Q: The target is a homeobox domain-containing protein from Rotaria magnacalcarata: MDYYYTSCEFFTQCATVTLRVYLEITNVEKKLTDEQVQYLHEYYTMNQIPEPIEIDAIAKHWNIDDFDLSNWFFSRYMIDRAVEQRRFEAKRIAA

The starting nanobody is: QVQLQESGGGLVQAGGSLRLSCAASGSTSGIEMMGWYRQAPGKLRELVAAISSNGLTGYADSVKGRFTISRDNAKNTVYLQMNSLKAEDTAVYYCNALVKEDGPWYMYWGQGTQVTVSS

Computed backbone of the complex, before any changes:
Amino acid sequence: MDYYYTSCEFFTQCATVTLRVYLEITNVEKKLTDEQVQYLHEYYTMNQIPEPIEIDAIAKHWNIDDFDLSNWFFSRYMIDRAVEQRRFEAKRIAA
Amino acid sequence: QVQLQESGGGLVQAGGSLRLSCAASGSTSGIEMMGWYRQAPGKLRELVAAISSNGLTGYADSVKGRFTISRDNAKNTVYLQMNSLKAEDTAVYYCNALVKEDGPWYMYWGQGTQVTVSS
Repeated sequence: MDYYYTSCEFFTQCATVTLRVYLEITNVEKKLTDEQVQYLHEYYTMNQIPEPIEIDAIAKHWNIDDFDLSNWFFSRYMIDRAVEQRRFEAKRIAA
Repeated sequence: QVQLQESGGGLVQAGGSLRLSCAASGSTSGIEMMGWYRQAPGKLRELVAAISSNGLTGYADSVKGRFTISRDNAKNTVYLQMNSLKAEDTAVYYCNALVKEDGPWYMYWGQGTQVTVSS
């Protein structure tokens, strides 16, 4: 219990970062059409961290800033990892 | 466990440049992403720049074209080159690492380094 409570300070930092990262995803998606957002979600299921050349190709095709796409994938990946960490810690506490 | 140490912060005039460094030590083989966040007084910590193990980079809108993140894999060190600095860049800059270890993923943070941009 004490070790999990000490991780609570870590969880607090992770929770704050998770909220901030989720806001970054929202900021990027405001610049995209619904169809583009759906494409990114589907792309992510196949390739969570695309190579830079893949990002450049999509950005060129959509005529958008390639850094927006990179930020979307980075933010999504970070959120998924934070969720995995919370689930793992919850299992440790329940056991 | 991963430890992150930032350096390179300081006082600089508007229009000037700084280069931040973040050295990672400990169990570094599982690092998949490193980056920089910043926090000004009274504001939320915000993403500045990140770089993945495959070289993909990302930047906040406010720093695009002025800041460049890079990595030296041999030294487990990431750098943030900050050019054309503005007063609004004044903040504590934190290094961050996303690490796969035995079991779950972990986020690690440095203690931060102050960047102050004077007019």

A: All structures and outcomes here are computed predictions, with nothing measured in a laboratory.

Q: Numbering each chain sequentially, the first candidate changes the nanobody's alanine 50 to leucine in CDR2, where it only grazes the target's Phe74. What happens?

A: The modelled interface improves, and this becomes the template for further mutations. Leucine rests against Phe74, probably because its longer hydrocarbon side chain spans a gap that alanine leaves open.

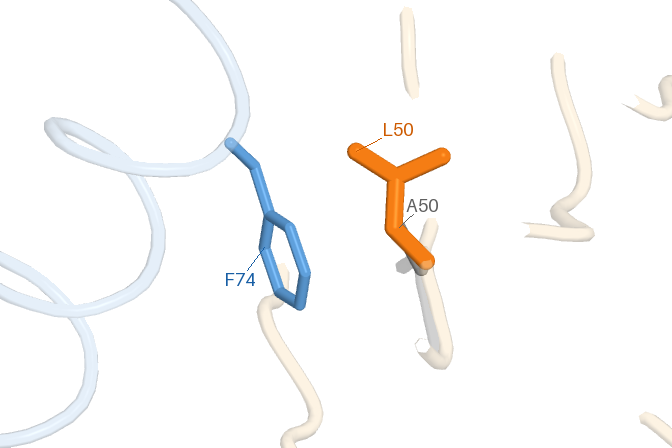
Alanine 50 to leucine beside target Phe74, with the old side chain gray, the new one orange and target residues blue. Dashes in these pictures mark polar contacts in a single prediction; the discussion ignores those that don't recur across predictions.

Q: What about methionine 33 to valine in CDR1, with proline 104 to arginine in CDR3? Methionine touches the target's Phe74, Tyr77 and Met78, and proline its Phe88.

A: This candidate is expected to be a weaker binder. Arginine still meets Phe88, but valine keeps only Tyr77, plausibly for lack of reach. Hydrogen bonds from binder Glu32 to target Tyr77 and from binder Asn54 to the target's Pro50 backbone also disappear.

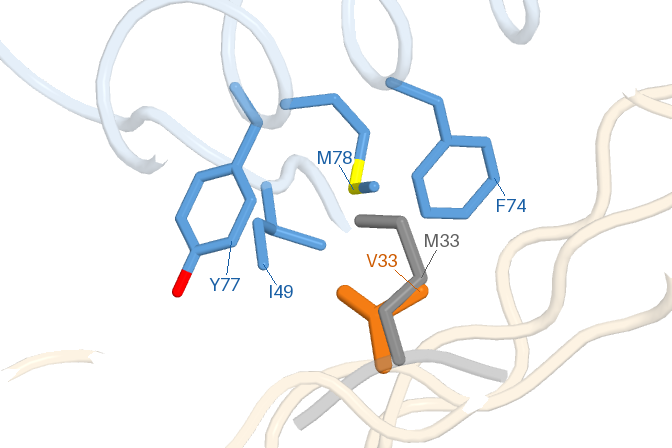
Methionine 33 to valine, with target Phe74, Tyr77 and Met78.

Q: Suppose we take that same methionine 33 to threonine, and CDR3's tyrosine 106, which has no steady target contact, to histidine?

A: The modelled interface deteriorates sharply, leaving no reliable pose. Threonine is short like valine and more polar, so it may cover that hydrophobic patch poorly, though histidine could also contribute.

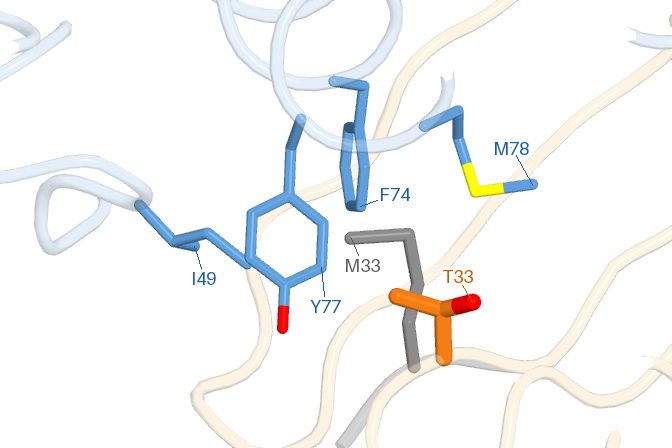
Methionine 33 to threonine, near target Phe74, Tyr77 and Met78.

Q: Next come glutamate 32 to arginine, glycine 58 to alanine and asparagine 96 to tyrosine. Glutamate hydrogen-bonds to target Tyr77, glycine in CDR2 skims Ser70, Asn71 and Phe74, and asparagine in CDR3 has no consistent partner.

A: A much weaker binder is expected, and its placement is uncertain. Arginine cannot accept a hydrogen bond as glutamate does, but the three effects cannot be separated.

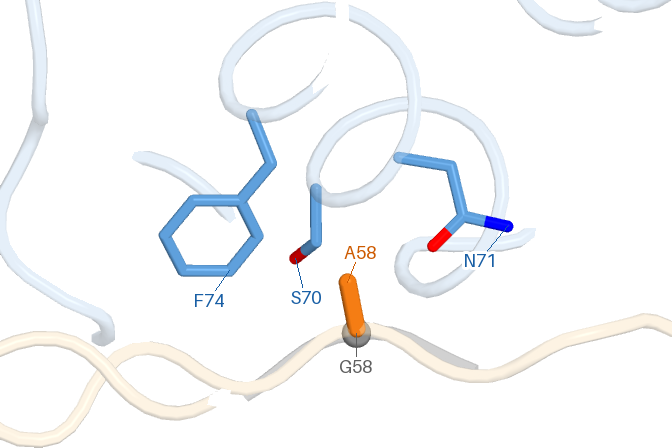
Glycine 58 to alanine, beside target Ser70, Asn71 and Phe74.

Q: How does leucine 50 to tyrosine fare alongside proline 104 to arginine? The old residues lie against target Phe74 and Phe88, respectively.

A: The modelled interface deteriorates severely, with no convincing arrangement. Since an earlier candidate keeps a pose with this arginine, suspicion falls on tyrosine, whose ring may crowd Phe74.

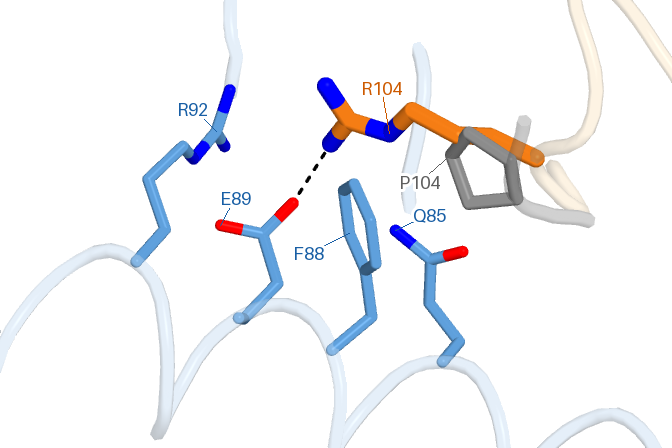
Proline 104 to arginine, with target Gln85, Phe88, Glu89 and Arg92.

Q: And glycine 58 to leucine, with tryptophan 105 to threonine in CDR3? Glycine hardly meets the target, while tryptophan lies along its Arg81 and Glu84, hydrogen-bonding to the latter.

A: Expect a weaker binder. Leucine gains Asn71 and Phe74, but threonine retains only Arg81. The backbone hydrogen bonds of binder Thr57 and Tyr59 vanish, as does binder Glu46's salt bridge to target Arg20. These losses seem to outweigh the added packing.

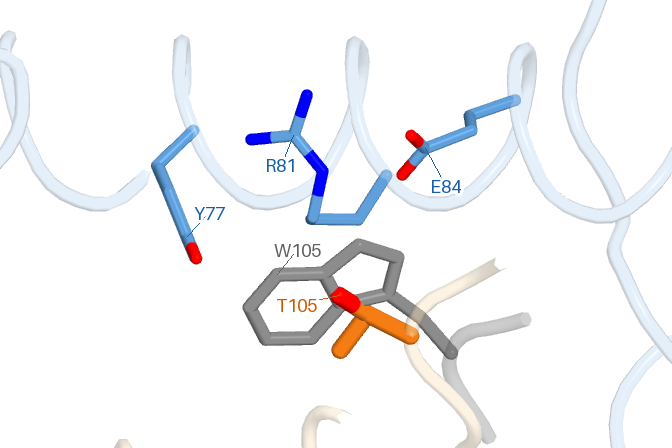
Tryptophan 105 to threonine, with target Tyr77, Arg81 and Glu84.

Q: Another candidate pairs asparagine 54 to alanine with glycine 58 to histidine, both in CDR2. Asparagine hydrogen-bonds to the target backbone at Ile49 and Pro50 and touches Glu51; glycine only brushes the surface.

A: Here the modelled interface deteriorates greatly, and no dependable pose emerges. Alanine's side chain cannot make those hydrogen bonds, a possible cause, although histidine's share is unknown.

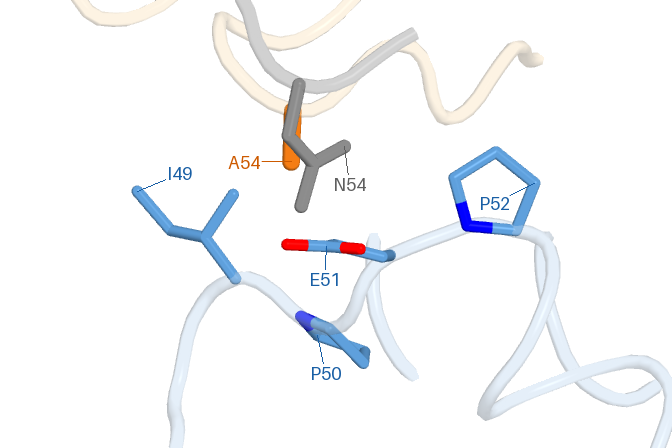
Asparagine 54 to alanine, beside target Ile49, Pro50, Glu51 and Pro52.

Q: What of leucine 56 to methionine with glycine 58 to phenylalanine? Leucine, in CDR2, contacts target Pro52, Ile55, Ser70 and Phe74, while glycine sits at the edge of Ser70, Asn71 and Phe74.

A: This is expected to be a stronger binder, and it becomes the template. The pose shifts: methionine reaches Ile49, Pro50, Ile55, Phe73 and Phe74, and phenylalanine settles against Asn71 and Phe74. Binder Leu50 gains target Met78, while binder Leu98 leaves Tyr77. A flexible chain and a flat ring probably bury this hydrophobic surface more fully together.

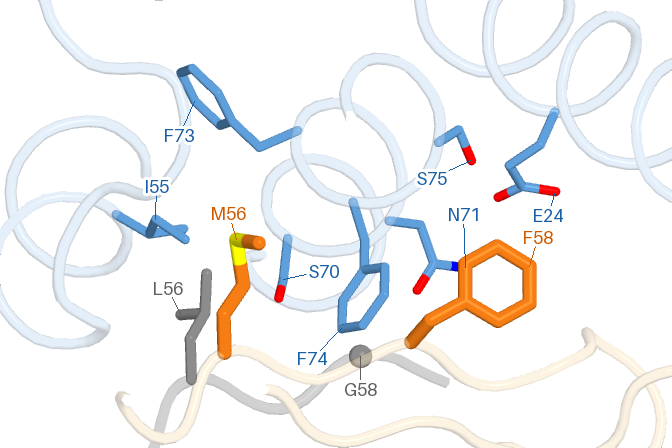
Leucine 56 to methionine and glycine 58 to phenylalanine, with target Ile55, Asn71, Phe73 and Phe74.

Q: From there, how about asparagine 54 to arginine and methionine 56 to histidine? Asparagine bonds to the target's Ile49 and Pro50 backbone, and methionine occupies the neighboring hydrophobic patch.

A: The prediction is a far weaker binder without a trustworthy pose. Arginine may be too long to preserve those bonds, and histidine too rigid and polar for the patch.

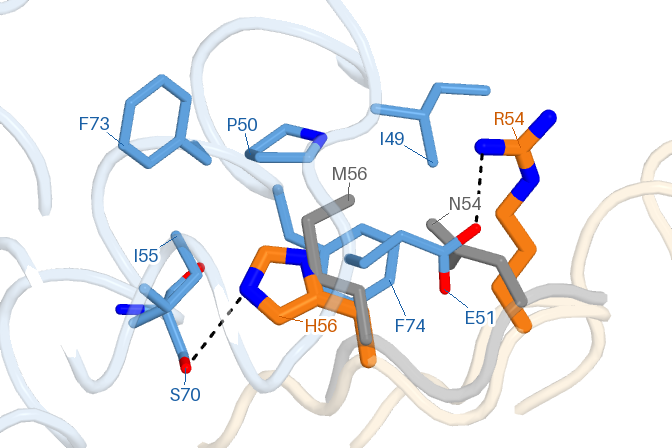
Methionine 56 to histidine and asparagine 54 to arginine, with target Ile49, Pro50, Ile55 and Phe74.

Q: Consider glycine 55 to tyrosine, phenylalanine 58 to tyrosine and tyrosine 106 to threonine. Glycine, in CDR2, grazes target Pro52, phenylalanine meets Asn71 and Phe74, and tyrosine now touches Tyr4.

A: The modelled interface deteriorates heavily, and the binder finds no clear placement. Replacing glycine may strain the loop, or the added hydroxyl at 58 may lack room; neither is tested alone.

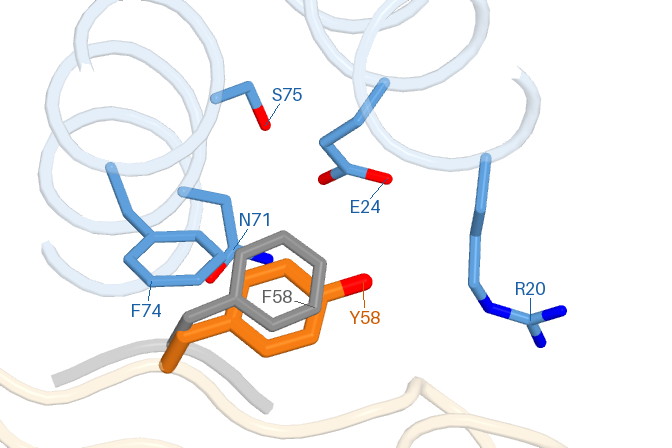
Phenylalanine 58 to tyrosine, near target Glu24, Asn71 and Phe74.

Q: What follows from isoleucine 51 to aspartate, leucine 98 to glutamate and proline 104 to alanine? Isoleucine in CDR2 scarcely reaches target Phe74, leucine in CDR3 leans on Arg81, and proline on Phe88.

A: It is expected to be a much weaker binder, even though glutamate forms a salt bridge with Arg81 and alanine keeps Phe88. Binder Glu32 loses its Tyr77 bond, but other contacts appear, so contacts alone explain little. Position 51 usually faces a nanobody's core, where aspartate's charge could be costly.

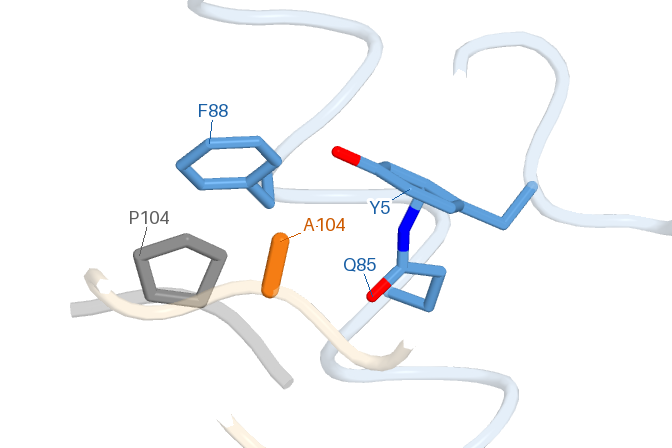
Proline 104 to alanine, with target Tyr5, Gln85 and Phe88.

Q: Now take isoleucine 51 to valine, threonine 57 to alanine and phenylalanine 58 to glutamate, all in CDR2. Isoleucine skims target Phe74, threonine's backbone bonds to Ser70, and phenylalanine covers Asn71 and Phe74.

A: The modelled interface deteriorates drastically, with no credible pose. Glutamate is a plausible culprit, replacing a ring with a negative charge near the target's Glu24.

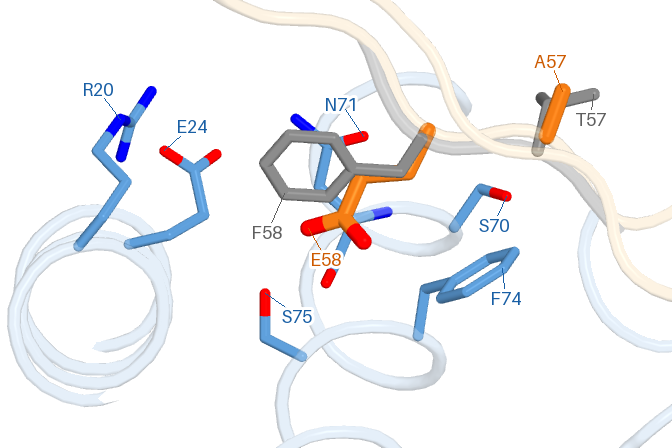
Phenylalanine 58 to glutamate and threonine 57 to alanine, laid onto the template's pose near target Glu24, Ser70, Asn71 and Phe74.

Q: How do methionine 56 to phenylalanine and methionine 107 to tyrosine perform? The first nestles among target Ile49, Pro50, Ile55, Phe73 and Phe74; the second, in CDR3, shares a backbone hydrogen bond with Tyr5.

A: A far weaker binder is predicted, its position unresolved. Rigid rings may not fit where methionine can bend, though either site could be responsible.

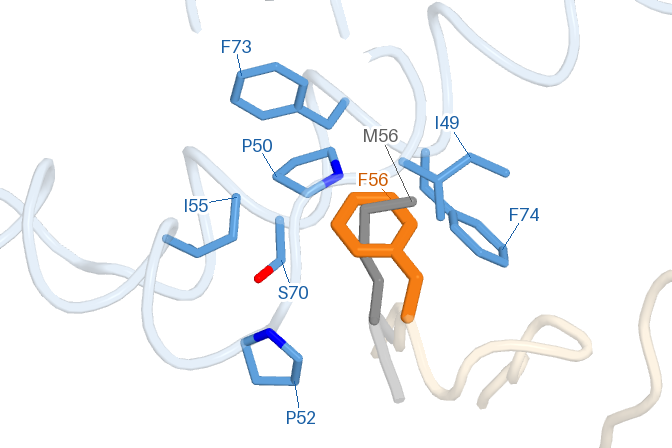
Methionine 56 to phenylalanine, among target Ile49, Ile55, Phe73 and Phe74.

Q: And threonine 57 to leucine with tyrosine 59 to lysine in CDR2? Their backbones bond to target Ser70 and Asn71, respectively, and tyrosine also touches Phe67.

A: The modelled interface deteriorates. Those contacts all survive, but binder Leu50 loses target Met78, Ser52 loses Phe74, and Met56 loses Ile49. The original side chains may help position the loop for its neighbors.

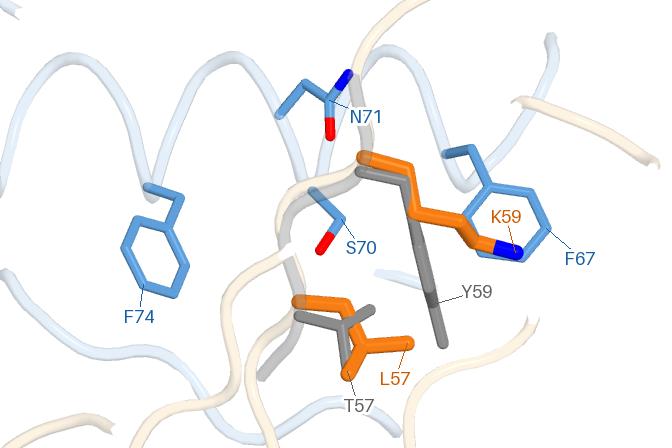
Threonine 57 to leucine and tyrosine 59 to lysine, with target Phe67, Ser70 and Asn71.

Q: What about phenylalanine 58 to asparagine and methionine 107 to isoleucine? The ring rests on target Asn71 and Phe74, and methionine's backbone pairs with Tyr5.

A: This candidate is expected to be a much weaker binder, with no settled pose. Small, polar asparagine probably cannot replace the ring's packing, though isoleucine's branching may matter too.

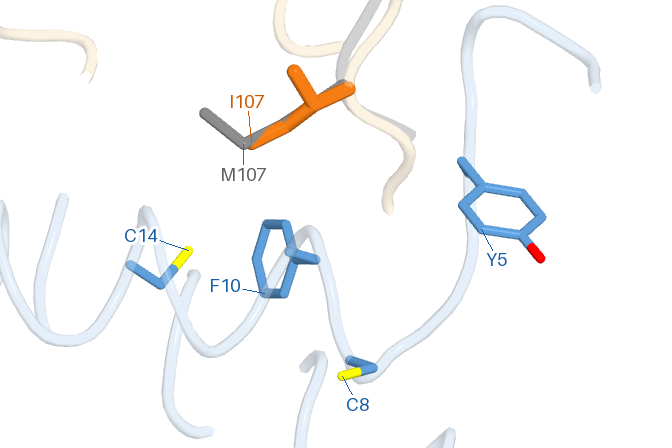
Methionine 107 to isoleucine, near target Tyr5, Cys8, Phe10 and Cys14.

Q: Suppose we combine leucine 50 to alanine, proline 104 to glycine and tryptophan 105 to tyrosine? Leucine touches target Phe74 and Met78, and proline Phe88. Tryptophan lies along Arg81 and Glu84, hydrogen-bonding to Glu84 and, through its backbone, to Gln85.

A: The modelled interface improves, making this the template. Tyrosine keeps the packing and the Gln85 bond but not the Glu84 bond, while glycine only grazes Gln85. Alanine still meets Phe74, now joined by the binder's framework Leu47, although binder Met33 leaves Met78 and Ser52 leaves Phe74. The gain is not obvious from these contacts. Perhaps glycine lets CDR3 relax, and leucine 50 is less useful once phenylalanine 58 also covers Phe74.

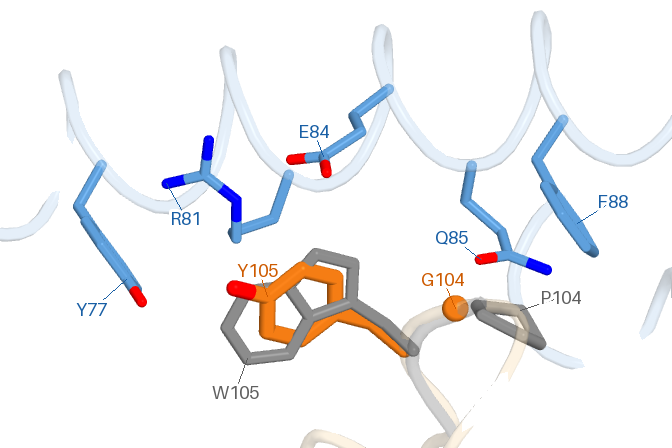
Tryptophan 105 to tyrosine and proline 104 to glycine, with target Arg81, Glu84, Gln85 and Phe88.

Q: Next are methionine 56 to asparagine, tyrosine 59 to glycine and tyrosine 105 to serine. Methionine contacts target Ile49, Ile55, Phe73 and Phe74; the first tyrosine meets Phe67 and Asn71, the second Arg81, Glu84 and Gln85.

A: Expect a far weaker binder. Asparagine keeps Ile55 and bonds to Ser70, glycine retains just the Asn71 backbone bond, and serine hardly reaches Gln85. The new polar contact apparently cannot offset so much lost packing.

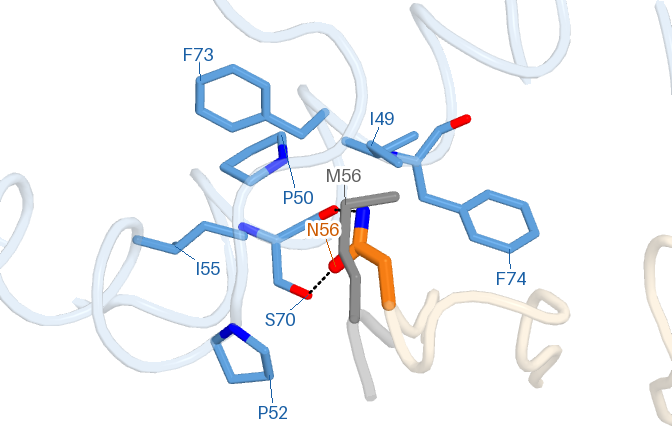
Methionine 56 to asparagine, with target Ile55, Ser70, Phe73 and Phe74.

Q: How about phenylalanine 58 to glycine, glycine 104 to proline and methionine 107 to phenylalanine? Position 58 now touches target Glu24, Asn71 and Phe74, glycine brushes Gln85, and methionine meets Phe10.

A: The modelled interface deteriorates steeply. The pose shifts, with proline regaining Phe88 and the new phenylalanine meeting Met78 and Ala82. Glycine 58 makes little contact, binder Leu47 leaves Phe74, and binder Asp61 nears the like-charged target Asp68. Losing the ring at 58 may drive this rearrangement.

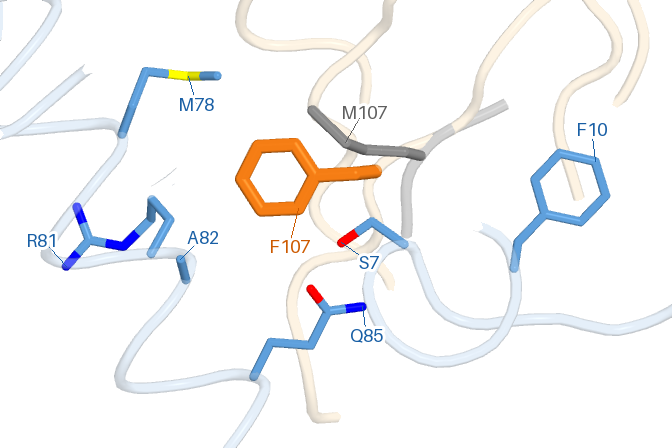
Methionine 107 to phenylalanine, with target Phe10, Met78 and Ala82.

Q: And methionine 56 to leucine with phenylalanine 58 to glycine? Methionine lies among target Ile49, Ile55, Phe73 and Phe74, and the ring against Glu24, Asn71 and Phe74.

A: A much weaker binder is expected. Leucine trades Phe73 for Ser70, and glycine leaves the surface mostly uncovered. Again the pose shifts, binder Leu47 loses Phe74 and binder Asp61 approaches Asp68. This reversal supports the pair's importance without separating their contributions.

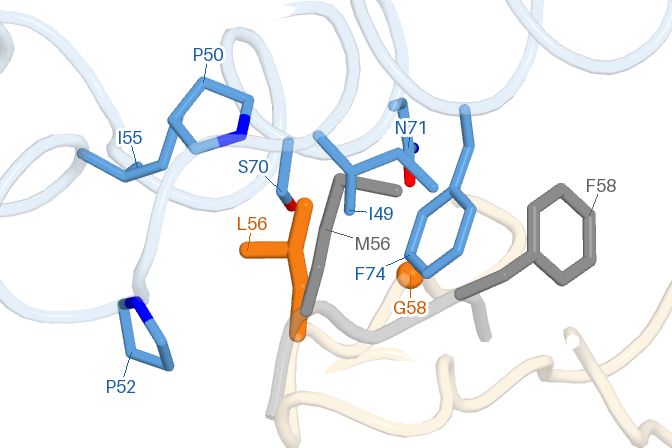
Methionine 56 to leucine and phenylalanine 58 to glycine, with target Ile55, Ser70, Asn71 and Phe74.

Q: Which design comes out best overall?

A: The template carrying Met56, Phe58, Gly104 and Tyr105, with position 50 back to alanine. It is expected to be a much stronger binder than the start, though its modelled interface is only moderately confident.

Its sequence is: QVQLQESGGGLVQAGGSLRLSCAASGSTSGIEMMGWYRQAPGKLRELVAAISSNGMTFYADSVKGRFTISRDNAKNTVYLQMNSLKAEDTAVYYCNALVKEDGGYYMYWGQGTQVTVSS

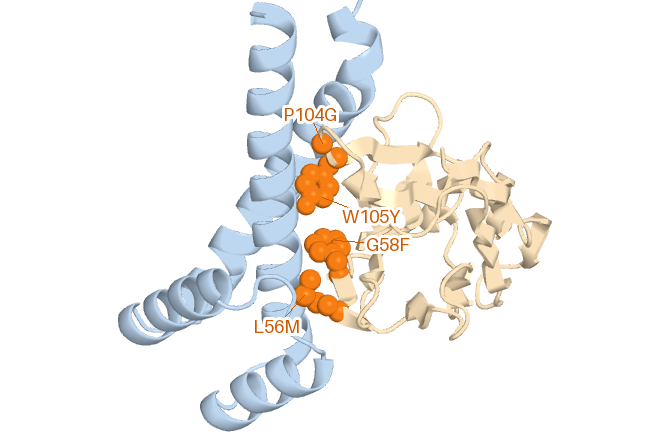
The final complex, with the target pale blue, the binder pale orange and side chains differing from the start as orange spheres.

Q: What does this target want from a binder?

A: The predictions favor hydrophobic packing around the target's helical Phe74, supplied by binder Met33, Leu47, Ala50, Met56 and Phe58. Flexible methionine at 56 with a nonpolar ring at 58 has the best support. Position 50 accommodates alanine or leucine, depending on context, and 105 suits an aromatic side chain along target Arg81 and Glu84.

Around that core, they favor keeping binder Asn54's hydrogen bonds to the target loop, the backbone bonds of Thr57 and Tyr59, and Glu32's bond to target Tyr77. Binder Glu46 and Lys64 add salt bridges to target Arg20 and Asp68, and binder Met107 covers target Phe10.

They disfavor short side chains at 33 or 105, polar ones at 56 or 58, a bulky ring at 50 and a charge at 51. Those warnings come from combined mutations, so each is tentative on its own.